The target is a DNA-binding MarR family transcriptional regulator from Clostridia.

Target sequence: MLDEKEKYIKKVKTHLAVMMGKGRKVDKILLSQGLTRLELFAIQQIYEATNGDQEQKGIYVSALAKKMDIVLPSASRTLNSLEKRGLISREIDPDNRRNIYVMLTEKGYFVRKKCLEKVNLLVGRVVEGMGMEDMDQLITLWNRFIDQMERAVNDMTEEIDETTD

Starting minibinder sequence: DGPSYVLILFKFFFVTMYTAKLLDDPDSEKDKQEIIENLDMIELAGFDDEQVKKFGKKVRRLAKSGDPNAVYKMMKAIRDFSKDFF

Folding the sequences together gives this model.
Amino acid sequence: MLDEKEKYIKKVKTHLAVMMGKGRKVDKILLSQGLTRLELFAIQQIYEATNGDQEQKGIYVSALAKKMDIVLPSASRTLNSLEKRGLISREIDPDNRRNIYVMLTEKGYFVRKKCLEKVNLLVGRVVEGMGMEDMDQLITLWNRFIDQMERAVNDMTEEIDETTD
Amino acid sequence: DGPSYVLILFKFFFVTMYTAKLLDDPDSEKDKQEIIENLDMIELAGFDDEQVKKFGKKVRRLAKSGDPNAVYKMMKAIRDFSKDFF
């Protein structure tokens, strides 16, 4: 029915598809505090803008939207949700009243920490189970896999370009 | 703390696979959305690392660009980032 090469390729494709489906389980661990992905991403961007220091000024809403590469209405909706949950606060810039700073509240810092702690626990258990030597080999093999994938995509793209223009 | 390299590698796998899927359907909004969602997680795991931020920005822009060569350019960015970061 299928030759040995075709059976192996199908086996690889099946394993890759299974792996792609499992990614959402990891996302659920990251989002374990009831945040959407976009909400957690916004919290992280605000955290980075203040270097984790509540005494620093926050980030302008416009700058946050730009960092997140989303339109301002989407950023505003996300920030409204976070503010409603008490995770961020807003302050008008006293020097420019059209600008609003956004910063994490104490609860915002705590919720971010809890999300990251669960991720770090997951990662720690995986590394412990694999061992450092096997993790290093995985990274080496991953780089070879990525190189082959890029070459294959490039070859296929050149074939398409030659036939379509 | 610095970047979580293991979580980045894990999510990077999905960015790579969904990018390759776009060869079959370059206009698939579902596959583009999967790429963007996984890039968001990579940037979360990268903390404030500048290589991670530049990678995320570049691939996200290409995914949204409508460029007929976007898949090729995205895969090149993926390869370059993987070699430089890991």

All structures and binding effects here are computed rather than measured, and may be mistaken.

Could p.Phe14Met/p.Met75Ile boost the binder's affinity for the target?

Prediction: No, binding likely stays level. Binder Met14 keeps the ring's contacts with target Met19 and Met20 but loses Gly23, while binder Ile75 gives up target Met149. Both replacements remain hydrophobic, which may suffice. The starting design remains the current lead.

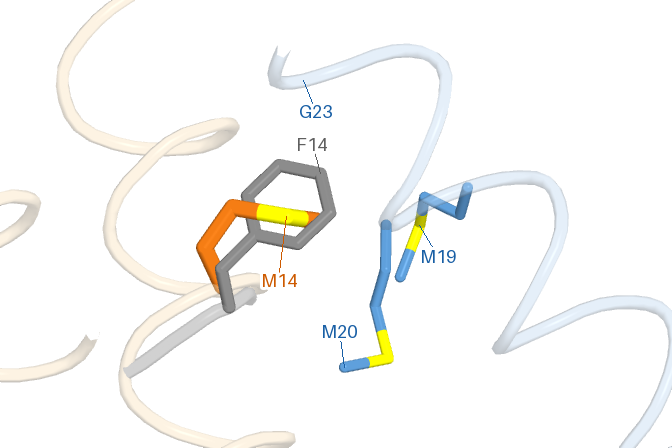
Binder p.Phe14Met is shown with the old side chain gray, the new one orange, and target Met19, Met20 and Gly23 blue. Each close-up shows one of several predicted models, with close polar atoms joined by dashes; the text goes by what most predictions agree on, which may be fewer bonds.

Is the effect of p.Asp40Tyr on affinity enhancing, neutral or detrimental?

Prediction: Enhancing. In the binder's second helix, Asp40 forms a salt bridge with target Arg37 and touches Phe41. Tyrosine gives up the bridge and lies against target Leu38 and Phe41, suggesting that this nonpolar patch suits a ring better than a charge. The mutant becomes the current lead.

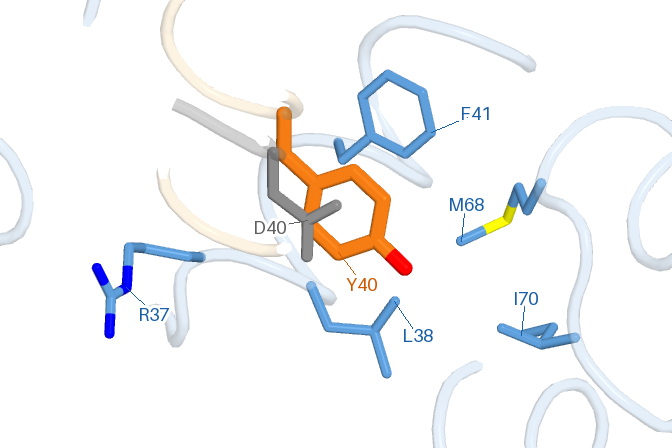
Binder p.Asp40Tyr is shown with target Arg37, Leu38 and Phe41.

Is the p.Leu44Tyr mutant likely to gain or lose affinity?

Prediction: Likely neither. Like leucine, tyrosine touches target Leu40 and Gln44, but it trades packing against Leu116 for hydrogen bonds to the target backbone at Arg112 and Leu116. These may only repay the cost of taking its hydroxyl out of water. The current lead keeps leucine.

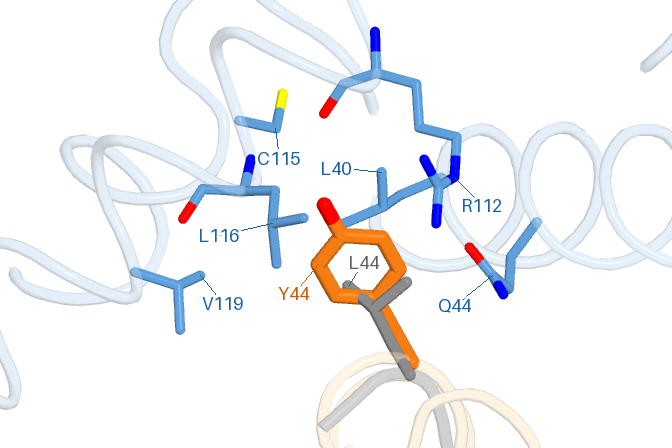
Binder p.Leu44Tyr appears among target Leu40, Gln44, Arg112 and Leu116.

Is p.Val6Met/p.Met41Ala deleterious to binding?

Prediction: Yes, deleterious. Binder Met6 reaches beyond target Val123 to Val127 and Met135, but binder Ala41 loses methionine's hold on target Arg37 and Leu40 and only grazes Leu30. A gap at position 41 is a plausible cause, though neither mutation is tested alone. Both are dropped.

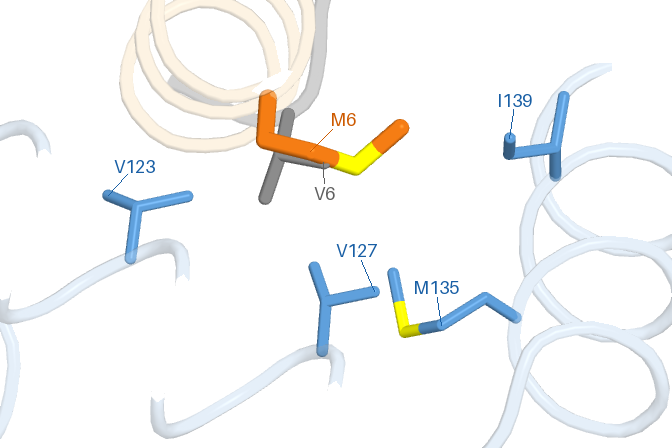
Binder p.Val6Met is drawn with target Val123, Val127 and Met135.

Would ordering p.Arg61Lys/p.Tyr72Gln give you a better binder than the current lead?

Prediction: No, an equivalent one. Binder Lys61 still touches target Asp69 but lacks arginine's salt bridge. Binder Gln72 replaces packing against target Asn154 with a hydrogen bond and also reaches Thr157. Gains and losses may cancel, and neither mutation is kept.

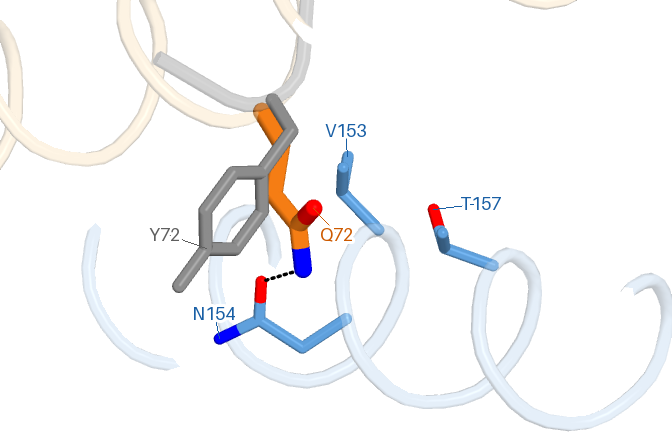
Binder p.Tyr72Gln appears beside target Val153, Asn154 and Thr157.

Could p.Leu44Phe strengthen binding?

Prediction: Yes, it likely does. The ring retains leucine's contacts with target Leu40, Gln44 and Leu116 and adds Cys115. Nearby, binder Tyr40, Phe47 and Arg60 settle against target Arg37, Gln44 and Phe41, respectively. Snugger packing across this region, with no hydroxyl to bury, may explain the gain. Phe44 joins the current lead.

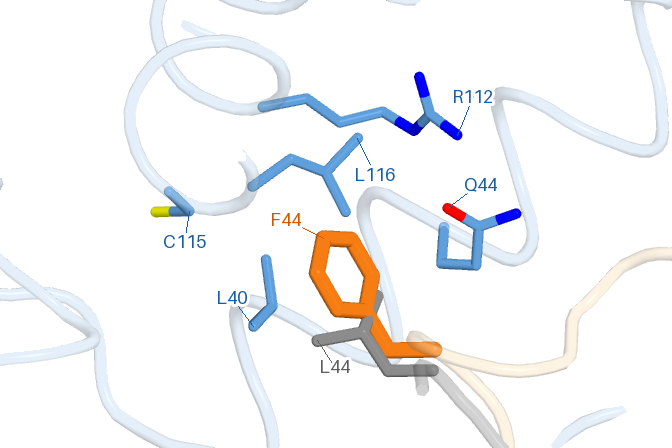
Binder p.Leu44Phe is shown with target Leu40, Gln44, Cys115 and Leu116.

How would you classify p.Ile78Leu: enhancing, neutral or detrimental?

Prediction: Neutral. Ile78, in the binder's fourth helix, rests against target Ile146, which leucine hardly reaches. A close fit here seems to matter little. Isoleucine stays.

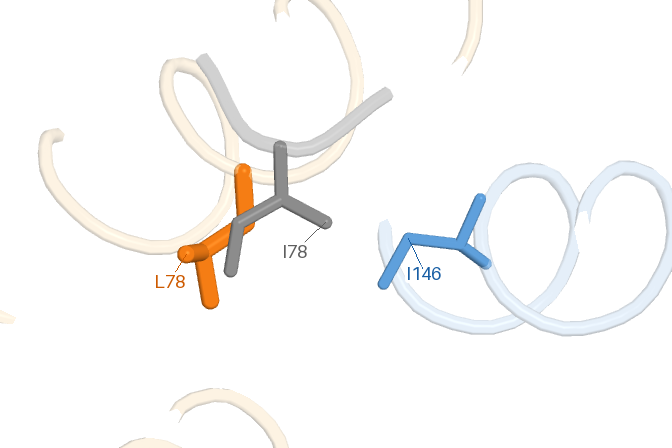
Binder p.Ile78Leu is drawn beside target Ile146.

Should p.Phe14Gln/p.Phe47Asn gain or lose affinity for the target?

Prediction: Likely gain. Binder Gln14 stays against target Met20 and hydrogen bonds to the backbone of Met19. In a binder loop, Asn47 replaces a ring's contact with target Gln44 by hydrogen bonds to Gln44 and Arg112. Amides can satisfy polar groups that phenylalanine cannot, although the benefit cannot be assigned to either mutation alone. Both carry forward.

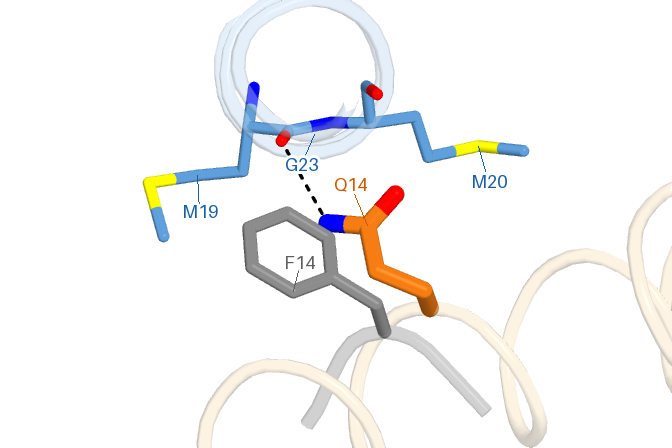
Binder p.Phe14Gln appears with target Met19, Met20 and Gly23.

Does p.Leu23Phe/p.Arg79Leu harm binding?

Prediction: No, it is neutral. Binder Phe23 loses leucine's contacts with target Val153 and Met156. Binder Leu79 forfeits salt bridges to target Asp147 and Glu150 but adds packing against Met149 and Val153, which may compensate. The current lead is unchanged.

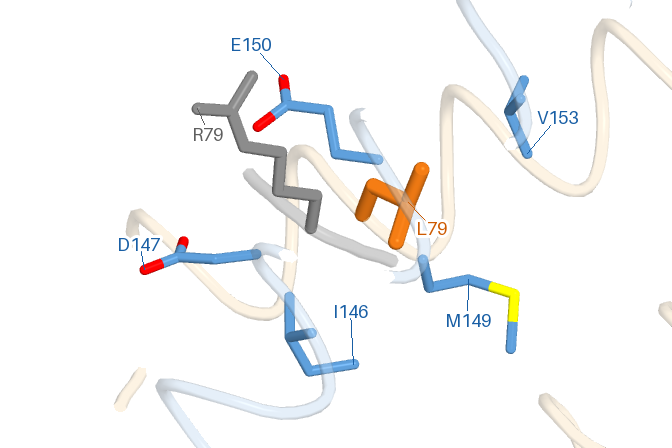
Binder p.Arg79Leu is shown with target Ile146, Asp147, Met149, Glu150 and Val153.

Would p.Leu7Val/p.Glu34Asp be a better binder to order?

Prediction: No, a worse one. Binder Val7 keeps target Val119 but exchanges Leu30 for Val26. Binder Asp34, one carbon shorter than glutamate, loses the salt bridges to target Arg24 and Arg37. Reduced reach at either position could be responsible, and both mutations are discarded.

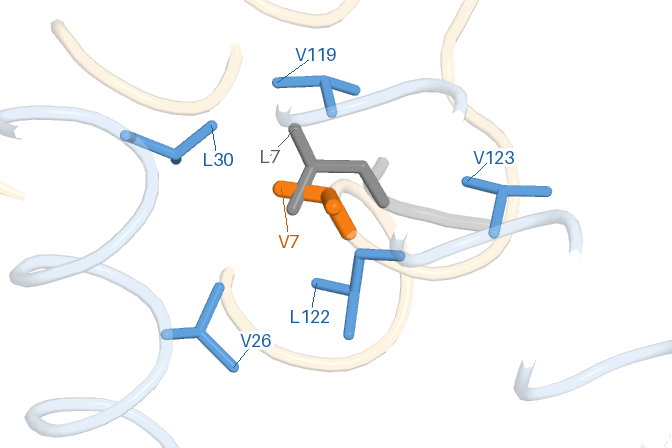
Binder p.Leu7Val appears among target Val26, Leu30 and Val119.

Could p.Asp48Gly boost affinity?

Prediction: No, binding likely stays level. Glycine removes a negative charge from the binder loop near target Glu48 and preserves the backbone hydrogen bond to it. Any relief may be offset by lost packing there and the loss of binder Glu34's bridge to target Arg24. Aspartate stays.

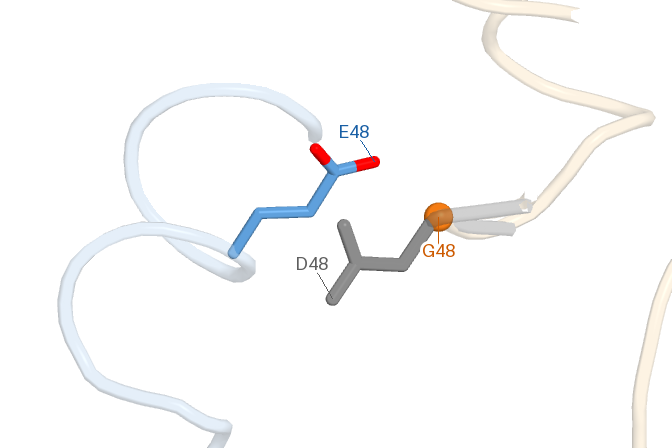
Binder p.Asp48Gly is drawn beside target Glu48.

Is p.Phe44Ile enhancing, neutral or detrimental to affinity?

Prediction: Neutral. Isoleucine keeps target Leu40 and Gln44, loses Cys115 and Leu116, and picks up Phe41. Apparently this patch can be packed in more than one way, and the ring is not essential in this background. The current lead retains phenylalanine.

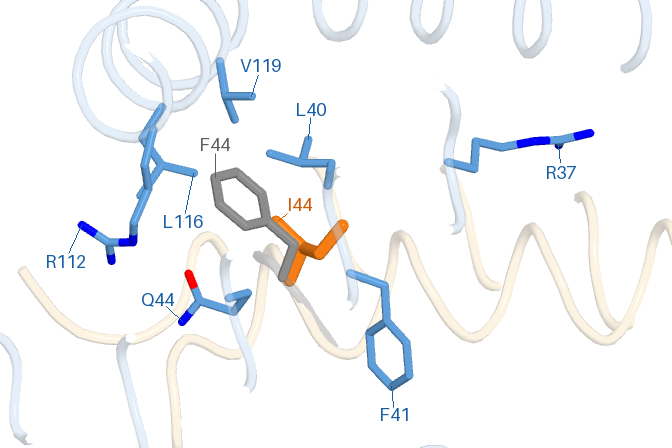
Binder p.Phe44Ile is shown with target Leu40, Phe41, Gln44 and Leu116.

Is p.Met75Ile on its own likely to gain or lose affinity?

Prediction: Neither; affinity probably holds. Isoleucine again keeps target Glu150 and Val153 while losing Met149. Binder Met17 also lets go of that methionine, but binder Thr16 moves against it, perhaps making up the difference. The mutation is set aside.

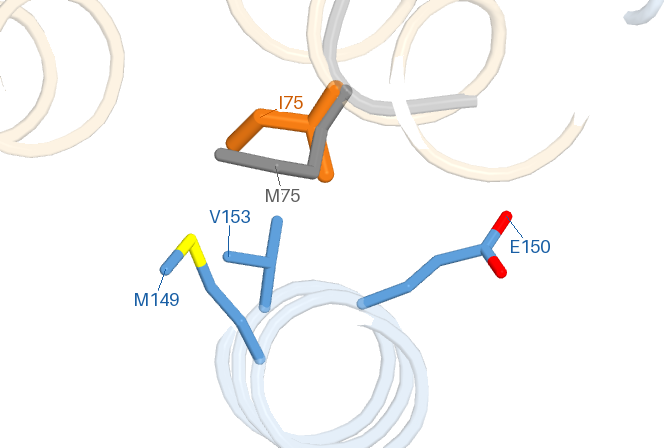
Binder p.Met75Ile appears with target Met149, Glu150 and Val153.

Is p.Arg79Asn deleterious to binding?

Prediction: No, it is neutral. Asparagine makes hydrogen bonds to target Asp147 and Glu150 in place of arginine's salt bridges, and binder Lys83 gains a bridge to target Asp147. A charge at binder position 79 thus looks dispensable, though the current lead keeps it.

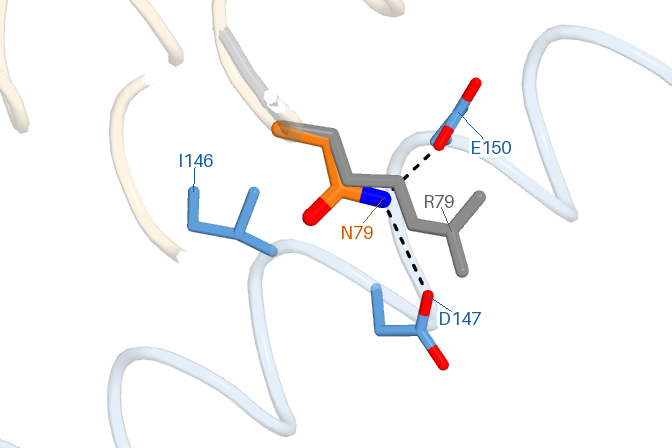
Binder p.Arg79Asn is drawn with target Ile146, Asp147 and Glu150.

Would ordering p.Thr16Ser get you a better binder?

Prediction: No, an equivalent one. Binder Thr16 leans on target Ile146, whereas serine, lacking the methyl group, only brushes target Trp142, Ile146 and Met149. That methyl appears to contribute little. Threonine remains.

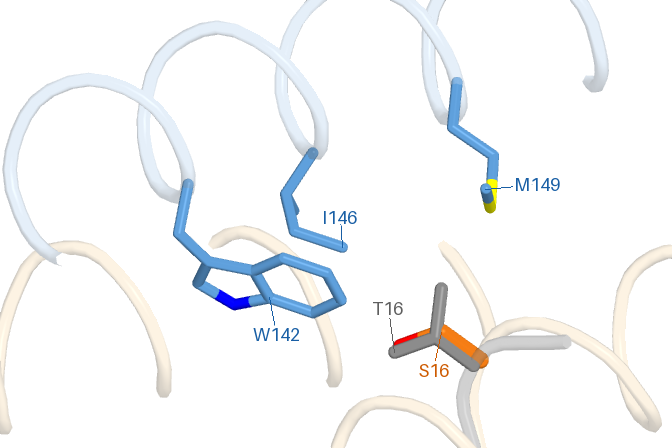
Binder p.Thr16Ser is shown with target Trp142, Ile146 and Met149.

Could p.Phe12Val tighten binding to the target?

Prediction: Yes, it likely does. In the binder's first helix, valine keeps target Trp142 but loses Ile146. Meanwhile, binder Ser82 gains a hydrogen bond to target Trp142, and binder Lys83 a salt bridge to target Asp147. Valine's own contacts do not explain the gain, but its smaller size may let the fourth helix seat better. The mutant becomes the current lead.

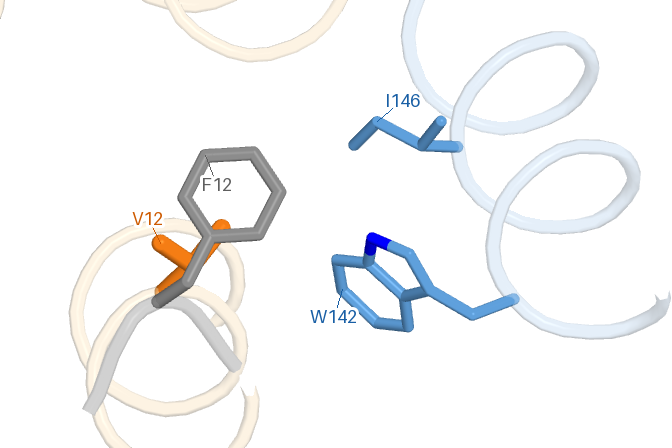
Binder p.Phe12Val appears beside target Trp142 and Ile146.

Would you call p.Arg60Met enhancing, neutral or detrimental?

Prediction: Neutral. Arg60, in the binder's third helix, lies against target Phe41 and pairs with Asp69, while methionine only skims target Phe41 and Met68. Binder Lys64 forms its own bridge to target Asp69, possibly covering the loss. Arginine stays.

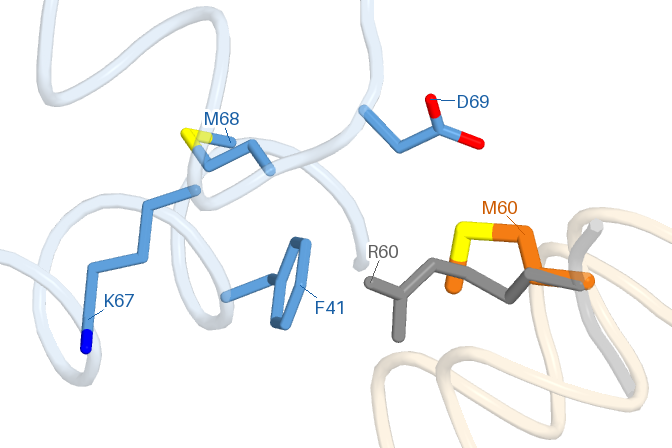
Binder p.Arg60Met is drawn with target Phe41, Met68 and Asp69.

The best design overall is p.Phe12Val/p.Phe14Gln/p.Asp40Tyr/p.Leu44Phe/p.Phe47Asn. It is predicted to bind far better than the start, and its interface is modelled with confidence.

Final sequence: DGPSYVLILFKVFQVTMYTAKLLDDPDSEKDKQEIIENLYMIEFAGNDDEQVKKFGKKVRRLAKSGDPNAVYKMMKAIRDFSKDFF

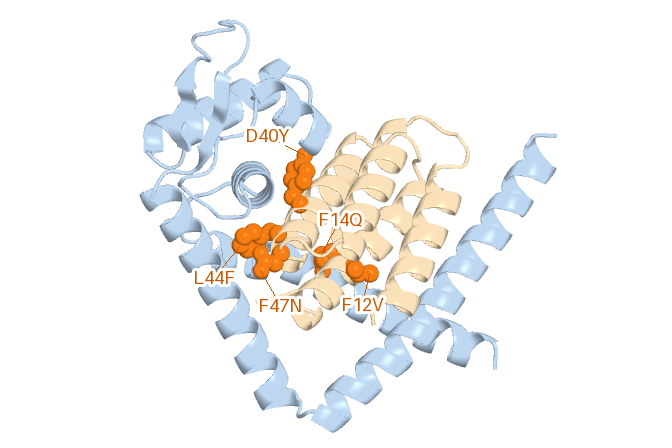
The final complex shows the target in pale blue and the binder in pale orange, with side chains that differ from the start as orange spheres.

The predictions favor a broad hydrophobic face supported by polar contacts. Binder Val6, Leu7, Leu9, Phe10, Phe13 and Met17 cover nonpolar target residues including Leu16, Met19, Leu30, Val123 and Trp142. Binder Tyr40, Met41 and Phe44 engage the target from Arg37 to Gln44, with tyrosine preferred to aspartate at 40, and phenylalanine or isoleucine serving at 44.

Larger is not always better in these models: valine outranks phenylalanine at binder position 12, as do hydrogen-bonding amides at 14 and 47 when introduced together. Binder positions 16, 48, 60, 75, 78 and 79 tolerate the single mutations tried.

The predictions also favor keeping long side chains near target Arg24, Leu30 and Arg37. Avoid shortening binder Leu7 and Glu34 together, or trimming Met41 while enlarging Val6, since each pair is expected to weaken binding.